The binder covers a surface made up of an exposed β-strand near the target's C-terminus and a neighbouring patch of loop, helix and strand. The target is a phosphatidylglycerol lysyltransferase C-terminal domain-containing protein from the Parcubacteria group, and the sequence shown may be just one domain of it.

Target: MVDMISWNPDLPGRHFKELRNALSKFNREHQVKVIPTSELDKKDLHDVVDRWFVSRDKDGIVVLPGRYHNMINNNFGGTESSRVMLVDDKSVGFNAGWETPNNSSEWSASIGIHDYSVHDLGVALMYEDLVWIKNAGYKTCDLEGSDPQALRFKTQFFNEFKTYKTYTFYVK

Starting binder, a 78-residue minibinder: HFVFRVNVHDPLGPTVDSNDIEVPSSEVPNDAAMYRIARRLAIEVLARVRAAKVASGALTEAEARKLRKVTVRVRKEN

Predicted starting complex, target first:
């Protein structure tokens, strides 16, 4: 859970120096464009999922790409925003989420996948999502559950955060 | 106290209900107690969400039974 009111997109201070440098370099070296997923051919979105899966599978990380293929095929139904990043005219990643039910001032930042072959793309994509969330006027953001590696990645964007124990159940 | 956030998910992933439930710290002395409470709340909240969605006409009973994934996130508040 992150406070979006206090989150500063300028990433001020020494804590964020490496992050600012990575973002600045990424935007200098690439032509970056963000569009709604509805403006891109579904084939190009499926290709992002396929490239993501290949990288995760090569690293021995078990993932379920079918969920994202189904989401694309259903036009991201149930999301309140879905955005794809183009880097040098190639689709490389997308973010999607929704307003938290019963908490209209909170965003659920649930979907973020990308092509791991593009250096610093994960950083660029998460920054895009946080900027979008803040500009949309949400007061808080739920970054959802994370393994330790994903948690370390997310913490680089904040001065402070609270970690939570998360359980997943499939009820009959 | 602890706060258990219970999220019910659509089969495609989107959260369709989210509830924060406060539990006294005395009821959560260890991780085993935390897990048991989380499991109980997941079952109870999902049953209420399924029933409410059917009663409102937002879902049929068959569609409501497809709501099976529940996540429970626990935080401690001072």
């Amino acid at each position: 859970m992150v406070d979006m009111i206090s989150w500063n997109p300028d990433l001020p201070g020494r804590h964020f120096k490496e992050l600012r440098n990575a973002l600045s370099k990424f935007n200098r070296e690439h032509q970056v464009k963000v569009i709604p997923t509805s403006e891109l051919d579904k084939k190009d979105l499926h290709d992002v999922v396929d490239r993501w899966f290949v990288s995760r599978d090569k690293d021995g990380i078990v993932v379920l790409p079918g969920r994202y293929h189904n989401m694309i095929n259903n036009n991201f139904g149930g999301t309140e925003s879905s955005r794809v990043m183009l880097v040098d005219d190639k689709s490389v990643g997308f973010n999607a989420g929704w307003e938290t039910p019963n908490n209209s001032s909170e965003w659920s930042a649930s979907i973020g996948i990308h092509d791991y072959s593009v250096h610093d793309l994960g950083v660029a994509l998460m920054y895009e999502d946080l900027v979008w969330i803040k500009n949309a006027g949400y007061k808080t953001c739920d970054l959802e559950g994370s393994d330790p590696q994903a948690l370390r990645f997310k913490t680089q964007f904040f001065n402070e955060f609270k970690t939570y124990k998360t359980y997943t159940f499939y009820v009959k | 106290h602890f706060v258990f956030r219970v999220n019910v998910h659509d089969p495609l992933g989107p959260t369709v209900d989210s509830n924060d439930i406060e539990v006294p710290s005395s009821e959560v002395p260890n991780d085993a107690a935390m897990y048991r409470i989380a499991r109980r709340l997941a079952i109870e909240v999902l049953a209420r969400v399924r029933a409410a969605k059917v009663a409102s006409g937002a879902l049929t009973e068959a569609e409501a039974r497809k709501l099976r994934k529940v996540t429970v996130r626990v935080r401690k508040e001072n």

All structures and binding effects here are computed by a model, and none is measured. Each variant carries substitutions in the binder and is compared with the incumbent, the best design so far.

## Positions 73 and 75

What do Arg73Leu and Arg75Tyr do in the binder's third strand, where both arginines lie against the target's Tyr164 and Arg73 forms a salt bridge with its Asp142?

The variant scores below the starting design, which stays in place. Both new side chains touch Tyr164, and Leu73 exchanges the salt bridge for contact with the target's Thr166. Either substitution could be responsible.

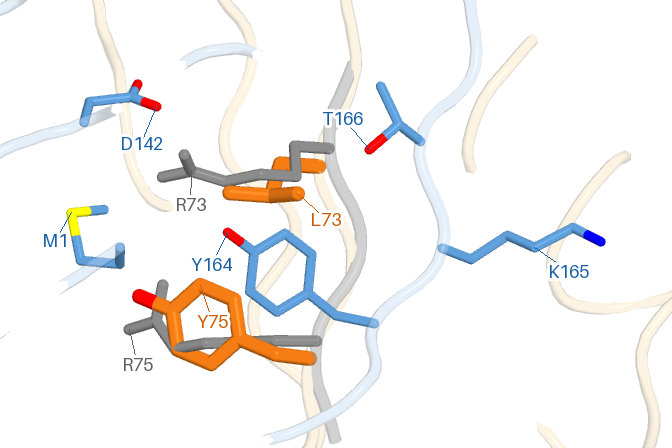
Arg73Leu and Arg75Tyr near the target's Asp142, Tyr164 and Thr166, with old side chains in gray, new ones in orange and target residues in blue. Each close-up shows one of several predicted models, with close polar atoms joined by dashes; the text goes by what most predictions agree on, which may be fewer bonds.

## Positions 42 and 68

Helix residue Ala42 rests on the target's Phe169, and loop residue Arg68 hydrogen-bonds to the backbone of its Val171. How do Ala42Val and Arg68Glu fare?

Predicted binding is about the same, and neither is kept. Val42 still meets Phe169, Glu68 keeps the bond between backbones, and the binder's Asp31 gains a salt bridge with the target's Lys165. A main-chain bond needs no particular side chain, which may explain why the charge reversal is tolerated.

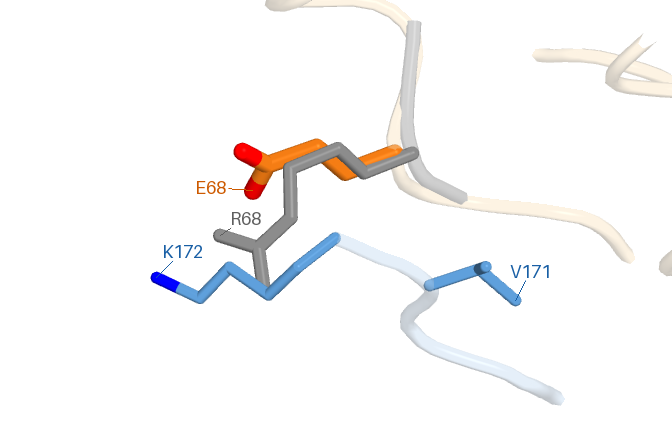
Arg68Glu beside the target's Val171 and Lys172.

## Position 39

What comes of Arg39Tyr, at a helix position that also leans on the target's Phe169?

It scores level with the incumbent and is set aside. Tyrosine touches the same ring, apparently offering no more than arginine's long hydrocarbon stem does.

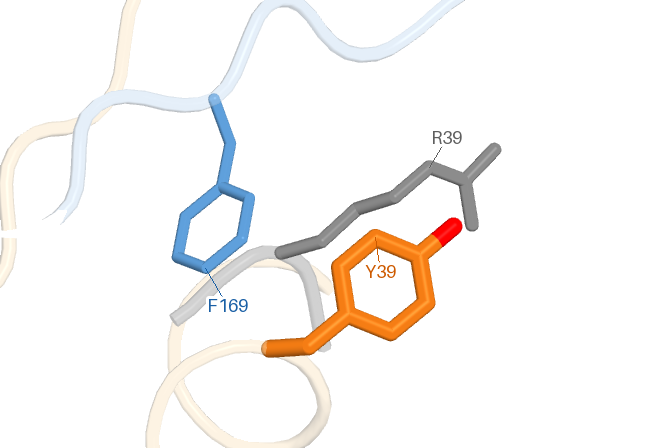
Arg39Tyr with the target's Phe169.

## Position 73

How does Arg73Asn fare alone, replacing the residue that pairs with the target's Asp142 and touches its Tyr164?

This substitution is predicted to improve binding, and the variant becomes the incumbent. Asn73 gives up the salt bridge, stays against Tyr164 and hydrogen-bonds to the target's Thr166. A short amide may suit this hydroxyl neighbour better than a long, flexible arginine does, and leucine could not make such a bond.

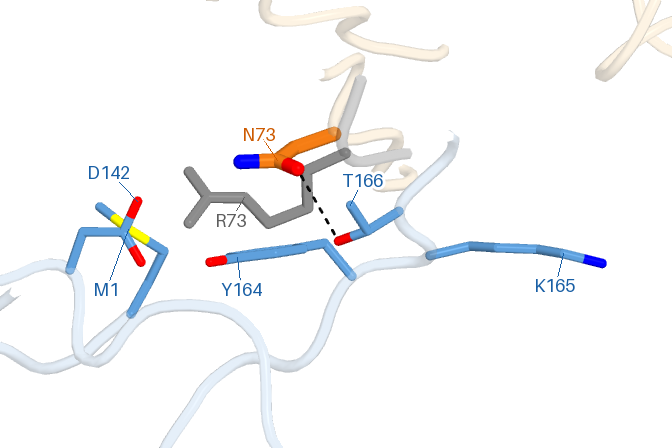
Arg73Asn among the target's Asp142, Tyr164 and Thr166.

## Positions 19 and 70

Asn19 in the second strand grazes the target's Asn102, while Val70 in the third pairs its backbone with the target's Phe169. What follows from Asn19Gln and Val70Glu?

The variant is expected to be a much weaker binder and is dropped. The model cannot place it reliably, so its contacts are unknown. Trading a strand-favoring valine for a charge may disturb the pairing, though Gln19 could contribute.

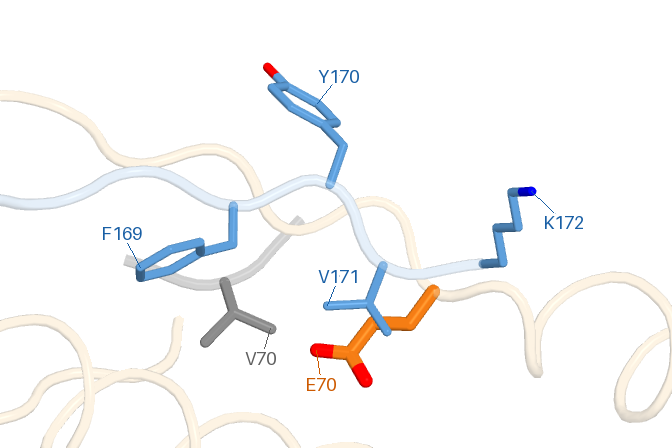
Val70Glu laid onto the earlier design's pose, near the target's Phe169, Tyr170 and Val171.

## Positions 14 and 71

What about Pro14Ile and Thr71Ile, when the loop proline sits against the target's Gly78 and Trp98 and the strand threonine against its Thr168?

Together they score above the incumbent, and both are carried forward. Ile14 keeps the proline's partners, Ile71 only brushes the target strand, and the binder's Leu12 gains a backbone hydrogen bond to the target's Arg67. Isoleucine may fit the tryptophan better or free the loop to settle, but neither substitution is tested alone.

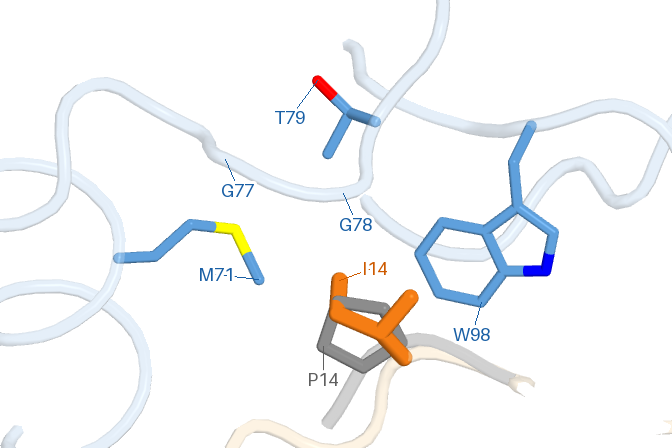
Pro14Ile beside the target's Gly78 and Trp98.

## Position 15

Loop residue Thr15 hydrogen-bonds to the target's Trp98 and nestles against both it and Pro101. What is the effect of Thr15Phe?

The variant scores far below the incumbent and is discarded. Phe15 keeps both neighbours and reaches the target's Thr100 and Ser108, but has no hydroxyl to bond with. The binder's Leu12 also loses its hold on the target's Arg67, Asn70 and Asn74, suggesting that the bulky ring displaces the loop.

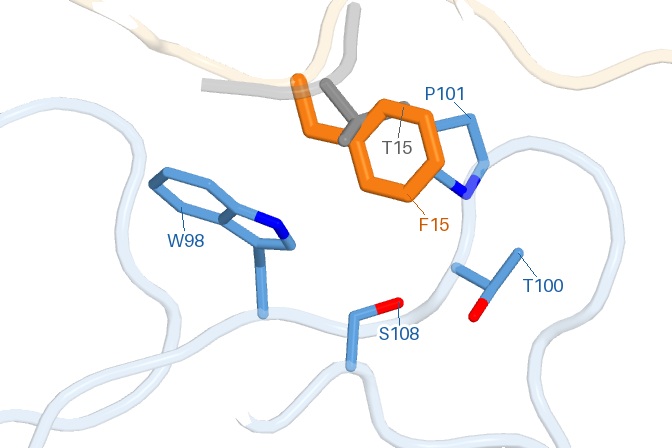
Thr15Phe among the target's Trp98, Thr100, Pro101 and Ser108.

## Position 71

Does Ile71Val matter, given that the isoleucine lightly touches the target's Thr166, Tyr167 and Thr168?

Predicted binding hardly moves, so isoleucine stays. Valine makes the same glancing contacts, and the methyl group it lacks seems to do little.

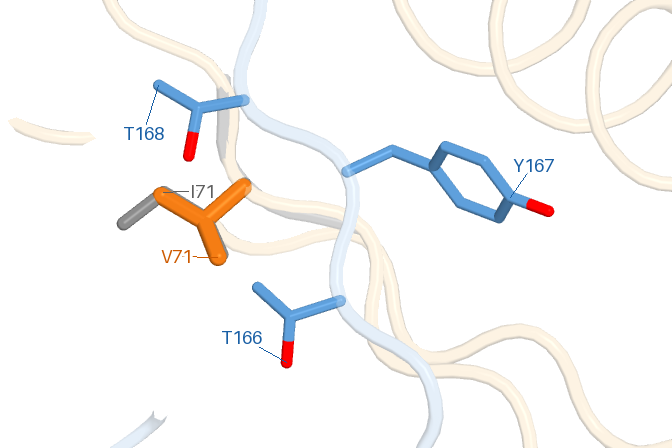
Ile71Val opposite the target's Thr166, Tyr167 and Thr168.

## Position 72

Val72, in the third strand, pairs its backbone with the target's Tyr167 and sets its side chain on Phe169. How does Val72Ser compare?

It is predicted to impair binding severely and is not kept. No trustworthy pose emerges. Serine is smaller, polar and less inclined to form a strand, so it probably undermines both the packing and the pairing.

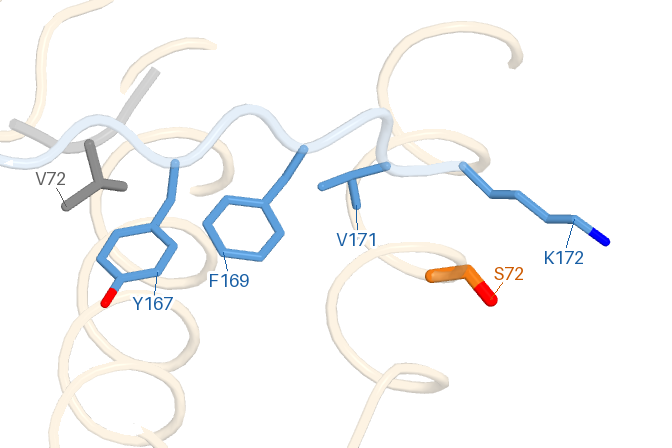
Val72Ser laid onto the earlier design's pose, near the target's Tyr167 and Phe169.

## Position 70

What does Val70Gln do to the residue whose backbone pairs with the target's Phe169?

A much weaker binder is expected, and the incumbent stands. The binder shifts, with Gln70 now bonding to the backbone of the target's Lys172, and the binder's Arg68 loses its bond to the target's Val171. Taken with the Glu70 variant, this suggests that long polar side chains fail to hold the strand in register.

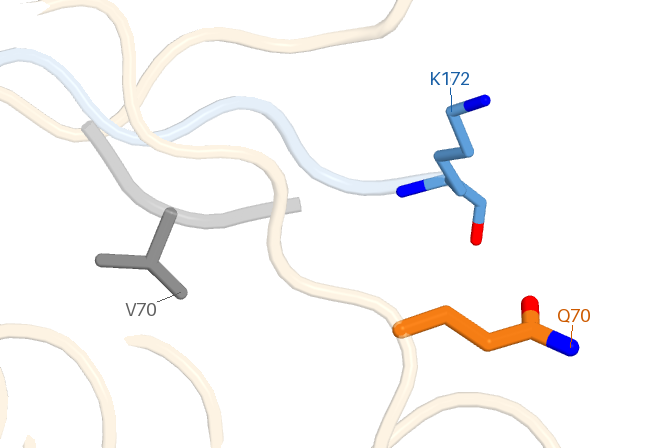
Val70Gln by the target's Lys172, with the old binder laid onto the new pose.

## Positions 38 and 71

Helix residue Ala38 faces the target's Tyr167 and Phe169, and Ile71 skims its strand from Thr166 to Thr168. What happens with Ala38Leu and Ile71Thr?

The pair is predicted to improve binding, and this variant takes over as incumbent. Leu38 lies against both rings, and the restored Thr71 packs against the two target threonines. Elsewhere, the binder's Asn19 gains a hydrogen bond to the target's Asn102, while its Asp31 loses a salt bridge to the target's Lys165. Leucine plausibly fills space that alanine leaves open, although Thr71 may share the credit.

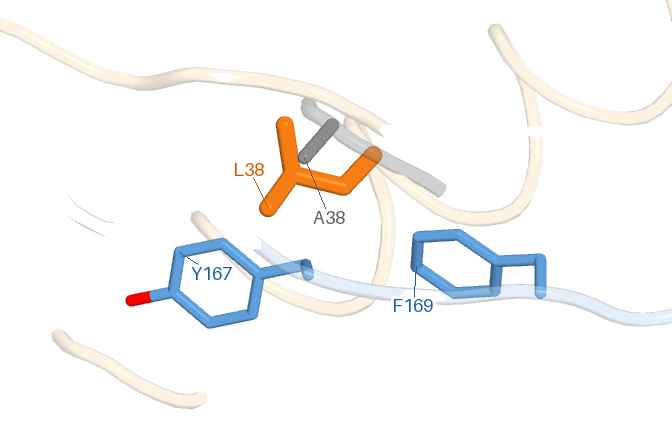
Ala38Leu against the target's Tyr167 and Phe169.

## Position 5

Arg5, in the first strand, forms a salt bridge with the target's Glu106. What does Arg5His bring?

The variant falls far below the incumbent in score and is dropped. His5 hardly reaches Glu106, and the binder's Thr71 and Val72 lose packing on the target strand. Histidine is shorter and mostly uncharged, so this site probably needs arginine's reach and charge.

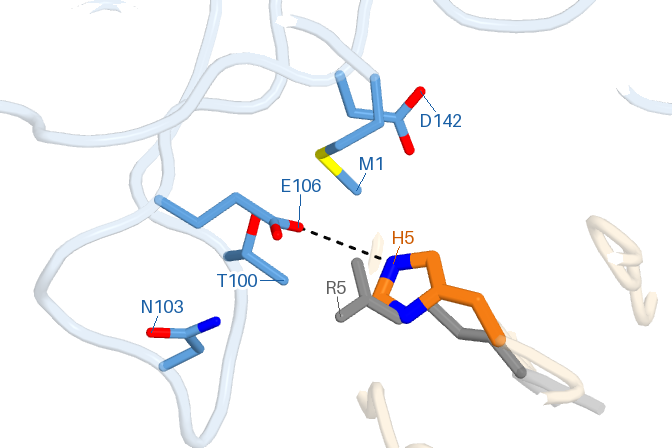
Arg5His near the target's Glu106 and Asp142.

## Position 68

How does Arg68Ile fare, at the loop position whose backbone bonds to the target's Val171?

It is expected to bind about as well as the incumbent, which remains. Ile68 keeps that bond and adds contact with the target's Tyr170, while the binder's Arg39 slips off the target's Phe169. Again, the main chain seems to matter most here.

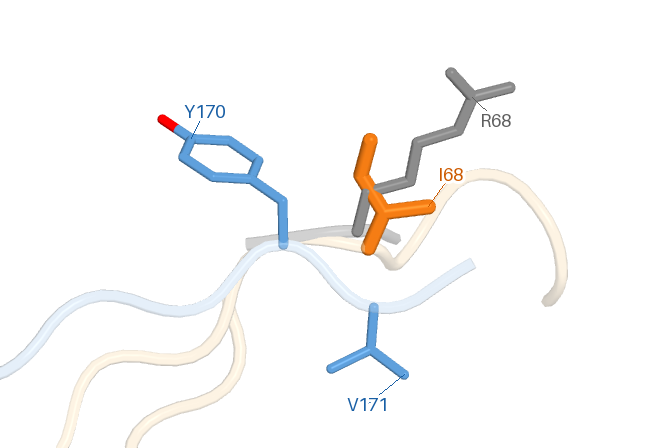
Arg68Ile beside the target's Tyr170 and Val171.

## Positions 46 and 74

Helix residue Leu46 touches the target's Val171, and strand residue Val74 pairs with its Lys165 and rests on its Tyr167. What results from Leu46Met and Val74Ala?

They are predicted to impair binding greatly, and neither is retained. Met46 still meets Val171, but the pose shifts, Ala74 loses the backbone pairing, and the binder's Leu38 and Arg39 leave the target's Phe169. Alanine's smaller size and weaker strand preference make it the likelier cause, though it is not isolated.

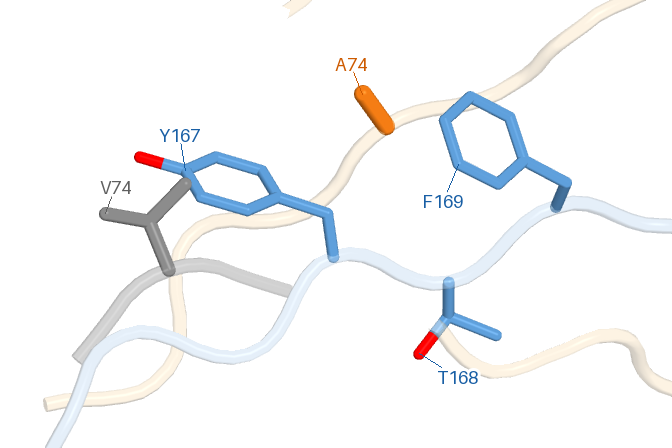
Val74Ala near the target's Tyr167 and Thr168, with the old binder laid onto the new pose.

## Positions 14 and 73

Ile14 lies against the target's Gly78 and Trp98, and Asn73 touches its Tyr164 and bonds to its Thr166. What if Ile14Pro and Asn73Arg bring back the starting residues?

The variant scores far below the incumbent, so Ile14 and Asn73 stay. Pro14 touches the same partners, and Arg73 recovers its salt bridge with the target's Asp142 at the cost of the Thr166 bond. This agrees with the earlier gain from Asn73, but leaves the share due to position 14 unsettled.

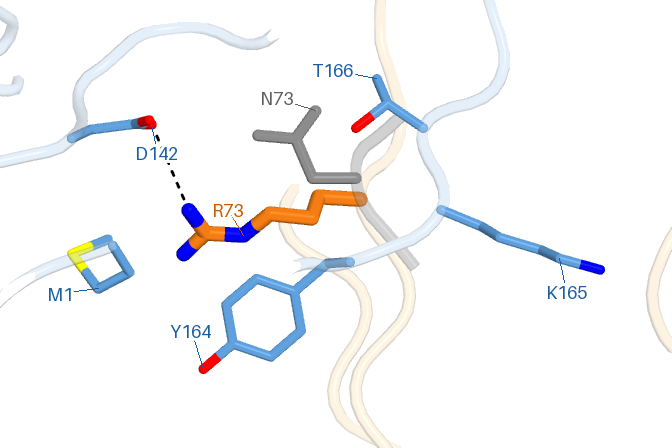
Asn73Arg among the target's Asp142, Tyr164 and Thr166.

## Positions 38 and 68

What do Leu38Phe and Arg68Val do, with the leucine against the target's Tyr167 and Phe169 and the arginine's backbone bonded to its Val171?

This variant is expected to be a weaker binder and is not adopted. Both positions keep their partners, so the contacts do not explain the drop. Since position 68 tolerates other residues, a rigid ring fitting poorly at 38 is the more plausible cause.

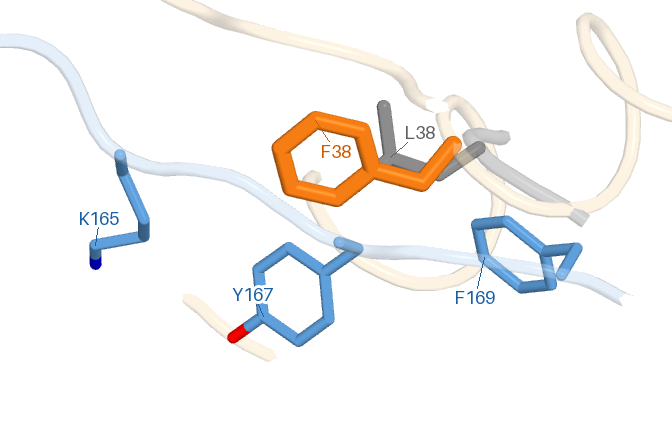
Leu38Phe near the target's Lys165, Tyr167 and Phe169.

## The resulting design

The best design overall is the variant made with Ala38Leu and Ile71Thr. It differs from the start by Pro14Ile, Ala38Leu and Arg73Asn, scores far above it, and has a confidently predicted interface.

Final binder: HFVFRVNVHDPLGITVDSNDIEVPSSEVPNDAAMYRILRRLAIEVLARVRAAKVASGALTEAEARKLRKVTVNVRKEN

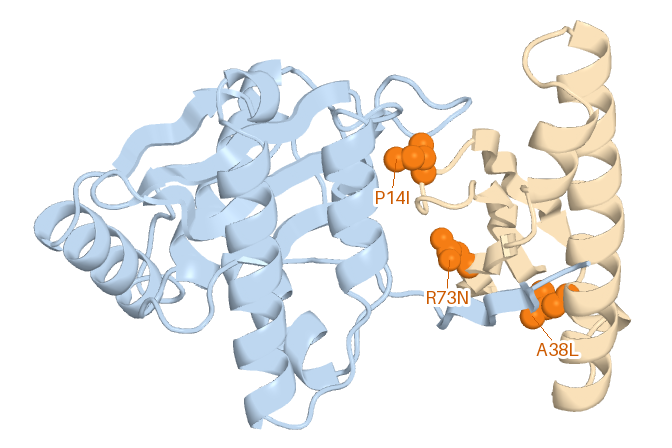
The whole final complex, with the target in pale blue, the binder in pale orange and the side chains that differ from the start as orange spheres.

The predictions favor a binder strand that pairs with the target from Lys165 to Val171, with β-branched, hydrophobic valines at binder positions 70, 72 and 74. Between them, a short polar asparagine at 73 suits the target's Thr166, and threonine serves at 71. On the binder's helix, they favor a medium-sized aliphatic side chain, Leu38, over the target's Tyr167 and Phe169, while positions 39 and 42 and loop position 68 look more permissive.

On the neighbouring patch, the predictions favor a long positive residue at binder position 5 for the target's Glu106, and Ile14 with a compact Thr15 against its Trp98. They argue against polar or undersized replacements for the strand valines, histidine at 5, a bulky ring at 15 and probably at 38, and keeping arginine at 73 merely for its salt bridge.